Q: The target is a GSKIP domain-containing protein from Flavobacteriales, possibly just one domain of it.

Target sequence: MKEELNLPCLYRVSVDNETNIFSFTTKNGIEYKVAFIDNLFLFKGTSVEHLISKVYSLNIEKVSNSIEPLDKGTQNTIETIITLFFKDRENSLMYTCETSDSKEKFRVKKFDKWYAESEIKGEVIKLDANFGNSPTFYNAFLFHAENPFRNQLKTGYDELVATLQK

Starting minibinder: MDKIKEYKILGLNGMASIERFSRSEKKVSANPEGLKIFRELKEEYKKLLKEYSEVEAKRKMSEIIKKKMK

The predicted pose of the binder on its target:
């Protein structure tokens, strides 16, 4: 069952109460789904494995094969969903830019610009790491500056990145 | 054998990239065990996509990976 949310963004967002998947439909009839998927398993074997929780990956699905460019309303709506996610100060969020030849650098710049221009800048810490060699994986790990586990999240991320760079 | 590292690499790249990885499996892992893990997860993801949306399938893949890492 979906519940409609009253969010301050262009498109009307609903959430499926059973899955906690957010969805909205653009003015052009294109459906998007946004999910925050449990990613805590990444910290297995780190010094903080049993000290942290609420680690999620950001997953965005365009439910359409259309080639329409991403509109500003869609960007605004996704940013609002992410802002809602961080109202829980214990939440942390990870994303990885898809590995491809030249396109991962473009995607990195796009996400960096989003963060720099967002309302969460200065409230949400963003850690960045690259690992691998041909291809290189860009990863970002975000959590609120007031997260009670912020130090453990930082320590765990540094250990994870060091492991993956070996 | 460091299966945990291979599962972390796959989790970080997100299951949405599995089809791109199939073109050059060396970019996923040069380790034979890692390649086997990649192939097994790719087949499971394909099965899930027959019944579920992409985000639902990825959530189920996260649970599968977590179970395999136990």
């Amino acid at each position: 069952m979906k519940e409609e949310l009253n969010l301050p963004c262009l498109y009307r967002v609903s959430v499926d109460n059973e899955t906690n998947i957010f969805s909205f439909t653009t003015k052009n009839g294109i459906e998007y789904k946004v999910a925050f998927i449990d990613n805590l398993f990444l910290f297995k074997g780190t010094s903080v494995e049993h000290l942290i929780s609420k680690v999620y990956s950001l997953n965005i699905e365009k439910v359409s094969n259309s080639i329409e460019p991403l509109d500003k309303g869609t960007q605004n709506t996704i940013e609002t969903i992410i802002t809602l996610f961080f109202k829980d100060r214990e939440n942390s969020l990870m994303y990885t830019c898809e590995t491809s030849d030249s396109k991962e650098k473009f995607r990195v710049k796009k996400f960096d610009k989003w963060y720099a221009e967002s309302e969460i800048k200065g409230e949400v810490i963003k850690l960045d790491a690259n690992f691998g060699n041909s291809p290189t994986f860009y990863n970002a790990f975000l959590f609120h500056a007031e997260n009670p586990f912020r130090n453990q999240l930082k320590t765990g991320y540094d250990e994870l990145v060091a492991t993956l760079q070996k | 054998m460091d299966k945990i590292k291979e599962y972390k690499i796959l989790g970080l790249n997100g299951m949405a990239s599995i089809e791109r990885f199939s073109r050059s499996e060396k970019k996923v892992s040069a380790n034979p065990e890692g390649l086997k893990i990649f192939r097994e997860l790719k087949e499971e993801y394909k099965k899930l996509l027959k019944e579920y949306s992409e985000v639902e399938a990825k959530r189920k893949m996260s649970e599968i990976i977590k179970k395999k890492m136990k």

A: All structures and binding effects here are predicted, not measured.

Q: The binder's Asn13, in helix 1, rests on the target's Phe137. Its Val55, in helix 4, packs against the target's Ile21, Lys33, Ala35 and Asn59, with a backbone hydrogen bond to Glu61. Would N13A+V55L help or hurt?

A: It is predicted to help, and becomes the parent. Ala13 keeps Phe137, while Leu55 adds packing on the target's Val34 and Glu61 but loses the hydrogen bond. Better nonpolar fit may explain it, though neither substitution can be credited alone.

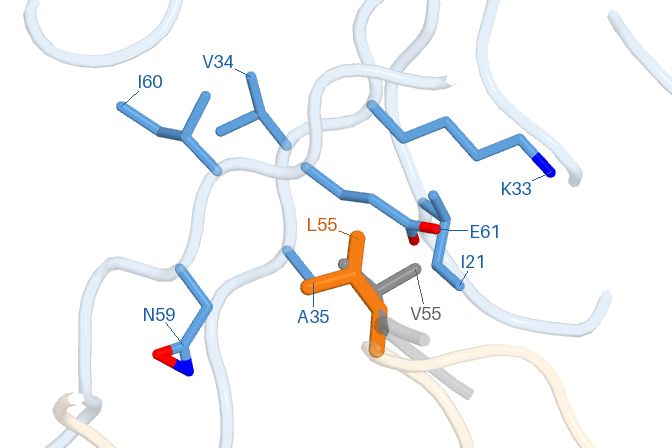
V55L beside target Ile21, Lys33, Val34, Ala35, Asn59 and Glu61, with the old side chain gray, the new one orange and the target blue. Dashes in these pictures mark polar contacts in a single prediction; the text follows the consensus of the predictions, so the two can differ.

Q: In binder helix 1, Lys8 packs on the target's Leu42 and hydrogen-bonds to the backbone of Leu42 and Lys44. Rate K8R: helps, hurts or neutral?

A: It hurts predicted binding. Arginine keeps those contacts and adds the target's Leu160, so contacts don't explain the loss. Its bulkier tip may fit less well.

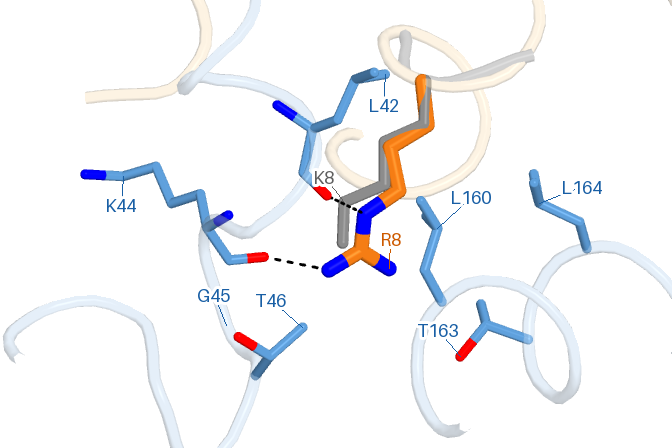
K8R near target Leu42, Lys44 and Leu160.

Q: Arg23, in binder helix 2, has no steady target contact. Briefly, R23K and binding?

A: No real effect is predicted. Lysine keeps the charge and makes no steady contact either. The parent stays.

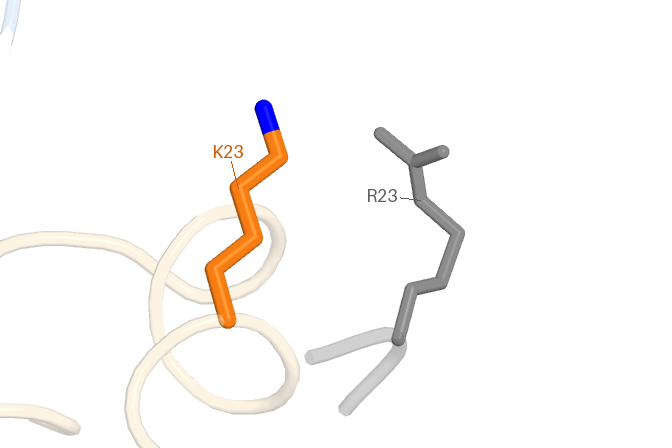
R23K, with the parent laid onto the new pose and no target residue close enough to draw.

Q: Glu56, in binder helix 4, grazes the target's Thr19 and Ile21. If E56S were built, would it beat the parent?

A: Probably not; it is predicted to fall far short, with no reliable bound arrangement. Such faint contacts don't explain that. Serine might weaken the helix.

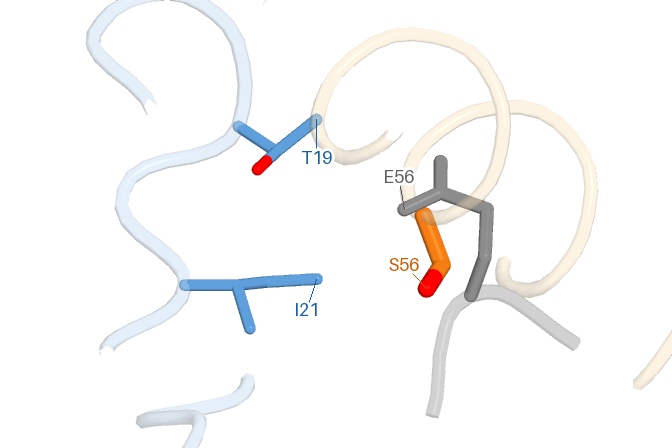
E56S laid onto the parent's pose, near target Thr19 and Ile21.

Q: In binder helix 1, Ile4 packs on the target's Lys44, and Lys8 holds the backbone of Leu42 and Lys44. Would I4E+K8R help or hurt?

A: It is predicted to hurt badly. Arg8 keeps the hydrogen bonds, but Glu4 only brushes Lys44, and binder Leu12 loses the target's Leu164. Since K8R alone costs less, losing isoleucine's packing probably adds to the damage.

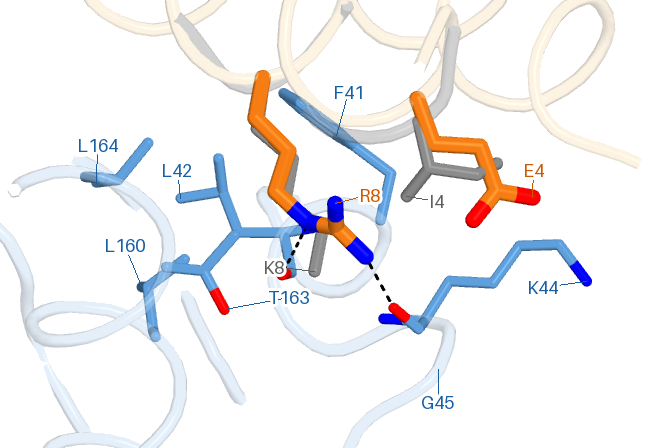
I4E+K8R near target Phe41, Leu42, Lys44 and Leu164.

Q: Tyr7, also in binder helix 1, lightly touches the target's Phe41. How does Y7E rate?

A: It hurts greatly, by prediction. Glu7 still skims Phe41, but binder Ile4 and Ala16 lose the target's Lys44 and Phe137, respectively. The ring may support the helix's placement.

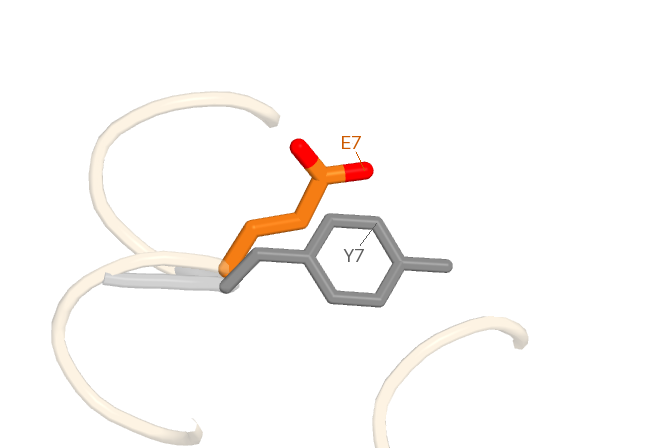
Y7E, with no target residue close enough to draw.

Q: In binder helix 4, Glu54 sits near the target's like-charged Glu61, and Lys58 packs on its Ile37. What does E54L+K58N do to binding?

A: It sharply impairs predicted binding, although Leu54 packs on Glu61 and Asn58 hydrogen-bonds to the target's Asn59. Both binder position 58 and Met15 lose Ile37, which may outweigh removing the repulsion, but the substitutions aren't separated.

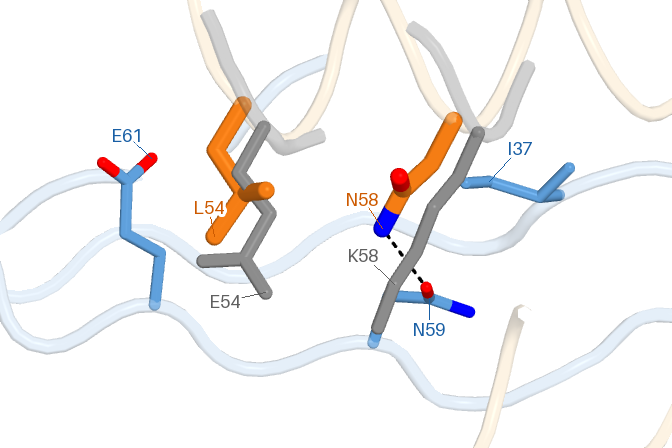
E54L+K58N beside target Ile37, Asn59 and Glu61.

Q: Lys66, further along binder helix 4, just reaches the target's Phe41. Would K66R beat the parent?

A: Probably not; they are predicted to be even. Arginine only grazes the target's Asp38 and Phe41, apparently too loosely to matter.

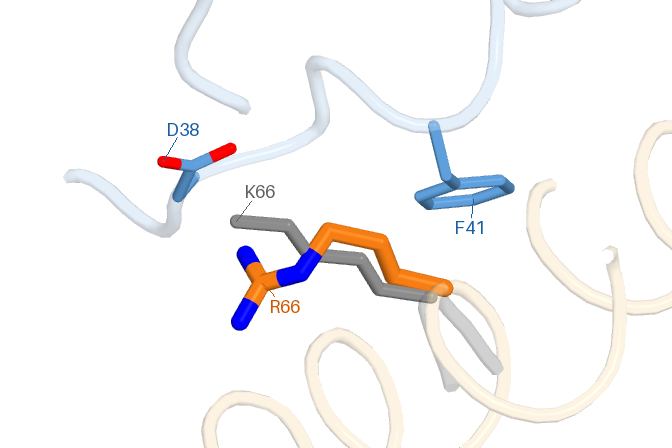
K66R near target Asp38 and Phe41.

Q: Binder Lys8 grips the target's Leu42 and Lys44 backbone, while Glu63, in helix 4, lies near the target's like-charged Asp38. Would K8W+E63R help or hurt?

A: It hurts severely in the prediction, which finds no dependable pose. Tryptophan is bulky and cannot mimic lysine's flexible, charged tip, a plausible cause, though E63R may share the blame.

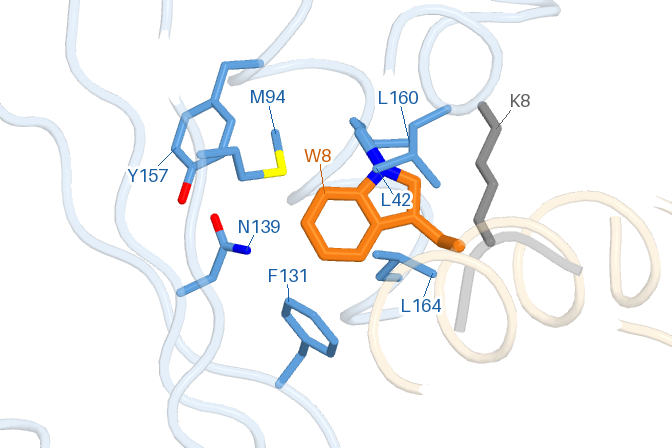
K8W with target Leu42, Met94, Phe131, Leu160 and Leu164.

Q: Lys27, in binder helix 2, brushes the target's Pro135. Rate K27L.

A: It greatly helps predicted binding and joins the parent. Leu27 packs on the target's Gly132, Asn133, Pro135 and Phe137, and binder Arg23 now forms a salt bridge with the target's Glu98. A branched nonpolar side chain likely suits the proline and aromatic rings better than a charged one, drawing helix 2 into the interface.

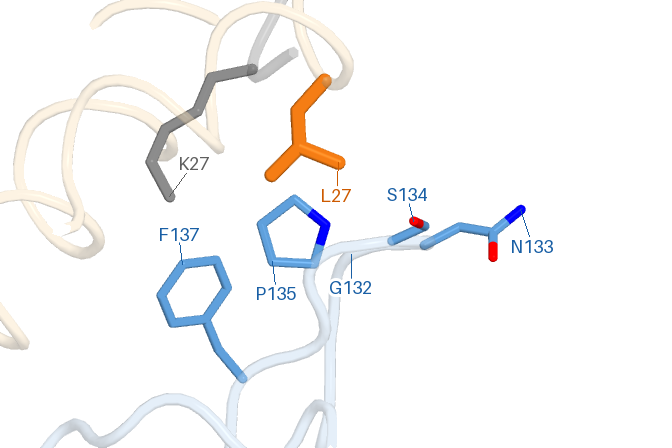
K27L beside target Gly132, Asn133, Pro135 and Phe137, with the previous parent laid onto the new pose.

Q: In this parent, binder Lys58 hydrogen-bonds to the target's Asn59. Briefly, K58T and binding?

A: Predicted binding is impaired. Thr58 packs on the target's Ile37 instead, while binder Met15 loses Ile37 and Ser57. Both shorter replacements at 58 coincide with Met15 leaving Ile37, so lysine's length may help seat the helices.

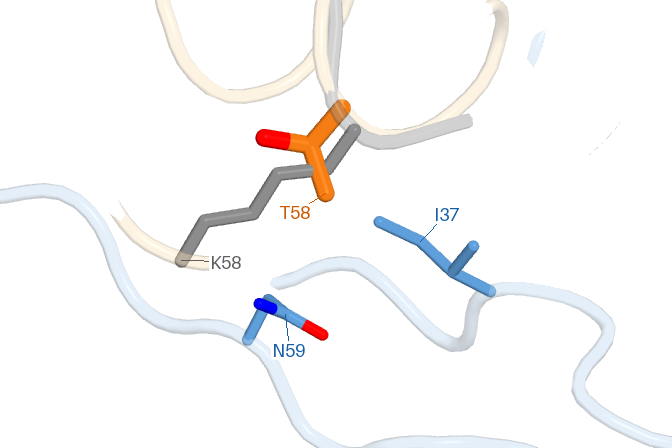
K58T beside target Ile37 and Asn59.

Q: Binder Leu27 covers the target's Gly132, Asn133, Pro135 and Phe137, and Leu55 lies on its Lys33, Ala35, Asn59 and Glu61. Would L27V+L55Y outdo the parent?

A: Probably not; it is predicted to be far weaker. Tyr55 adds the target's Ile21 and hydrogen bonds to the backbone of Lys33 and Glu61, but Val27 loses Asn133 and Phe137. Valine may be too short, or tyrosine too large.

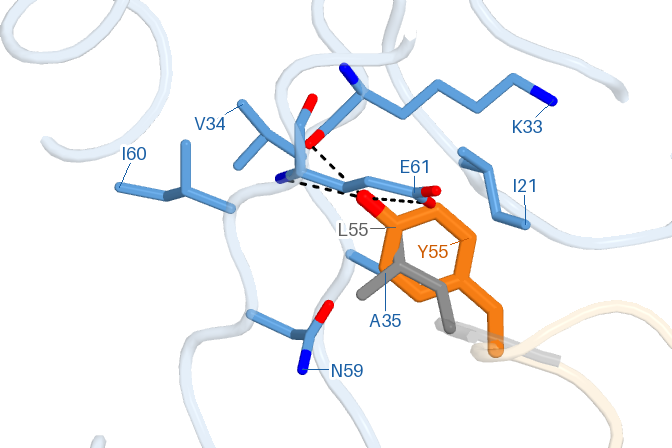
L55Y among target Ile21, Lys33, Ala35, Asn59 and Glu61.

Q: In binder helix 1, Gly11 hardly touches the target's Phe41, and Ala13 rests on its Phe137. Would G11A+A13V help or hurt?

A: It is predicted to hurt a great deal. Ala11 packs on Phe41 and Val13 adds the target's Phe131, yet binder Ala16 loses the target's Thr96, Cys97 and Phe137. Extra bulk at either position may wedge the helix away.

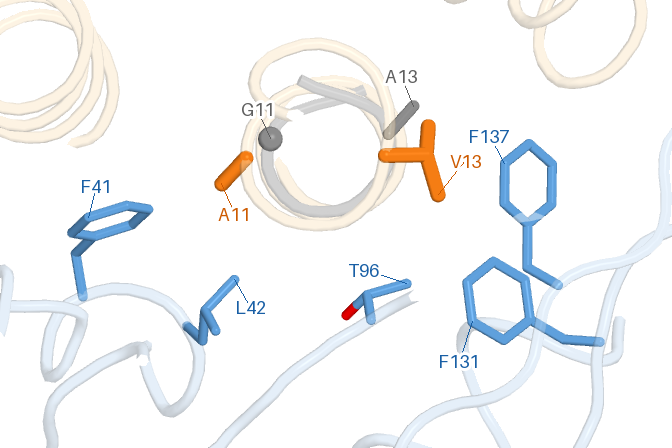
G11A+A13V near target Phe41, Thr96, Phe131 and Phe137.

Q: Binder Leu55 packs on the target's Lys33, Ala35, Asn59 and Glu61. How does the reversion L55V rate?

A: Neutral, by prediction, so leucine stays. Valine regains the target's Ile21 and the backbone hydrogen bond to Glu61. Either side chain seems adequate, suggesting that N13A drove the first gain, though the parent has since changed.

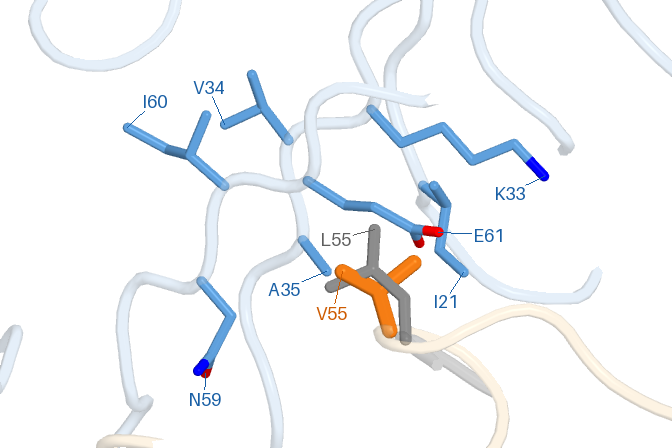
L55V among target Ile21, Lys33, Ala35, Asn59 and Glu61.

Q: In binder helix 1, Ile4 now only skims the target's Lys44, while Leu12 nestles among its Leu42, Thr96, Phe131 and Leu164. What about I4V+L12Y and binding?

A: Predicted binding drops steeply. Val4 has no steady contact, Tyr12 loses Leu42 and Thr96, and binder Ala13, Met15 and Ala16 shed contacts too. Tyrosine probably overfills this largely nonpolar pocket, though I4V may contribute.

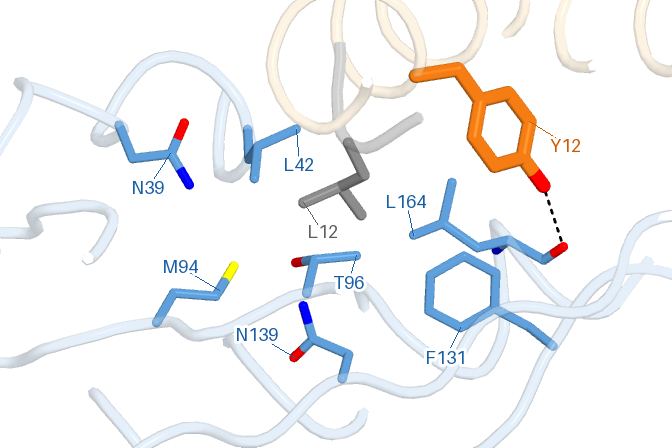
L12Y among target Leu42, Thr96, Phe131 and Leu164.

Q: Binder Tyr7 grazes the target's Phe41, and Met69, in helix 4, packs on Phe41 and Lys44. If built, would Y7L+M69Q beat the parent?

A: Probably not; it is predicted to fall far behind, without a trustworthy pose. Glutamine offers Phe41 a more polar partner, and losing Tyr7 may again remove support. Either could be responsible.

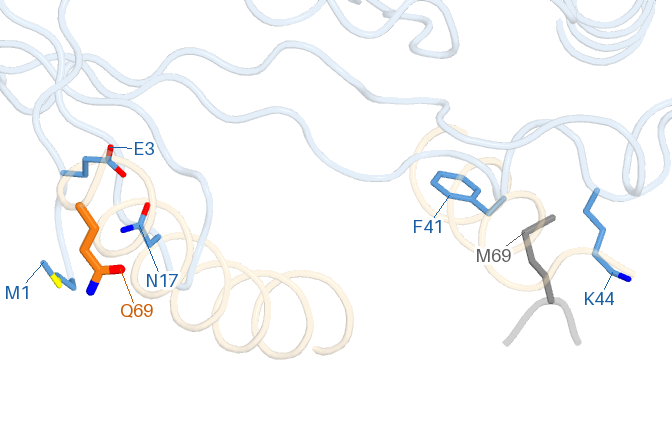
M69Q laid onto the parent's pose, near target Phe41 and Lys44.

Q: Which design is best overall?

A: N13A+K27L+V55L, predicted to bind far better than the start, with a confidently modelled interface.

Final sequence: MDKIKEYKILGLAGMASIERFSRSEKLVSANPEGLKIFRELKEEYKKLLKEYSELEAKRKMSEIIKKKMK

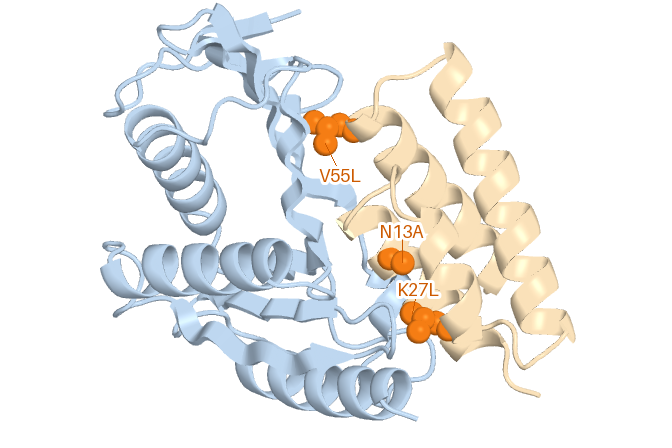
The final complex, with the target pale blue, the binder pale orange and side chains that differ from the start as orange spheres.

Q: What does this target want from a binder?

A: The predictions favor well-sized nonpolar side chains. Binder Leu27, on the target's Pro135 and Phe137, is the clearest gain. Leu12 fills the pocket lined by the target's Leu42, Phe131 and Leu164, with small residues at binder positions 11, 13 and 16 apparently letting helix 1 sit close. Leucine or valine at 55 covers the target's strands around Ala35, while Ile65 and Met69 meet its Phe41.

Among polar contacts, they favor binder Lys8 at the target's Leu42 and Lys44 backbone and Lys58 near its Asn59. Binder Arg20 and Arg23 pair with the target's Glu98, and Arg59 and Ser62 hydrogen-bond to the backbone of its Thr19 and Asp38, respectively, though none of these is tested while making that contact. Position 66 tolerates lysine or arginine.

The predictions argue against shortening binder Lys58, enlarging Lys8 or putting an acid at position 4 and, less certainly because those substitutions come in pairs, against adding bulk at 11 to 13. They also favor keeping Tyr7 and Glu56, despite how little either touches the target.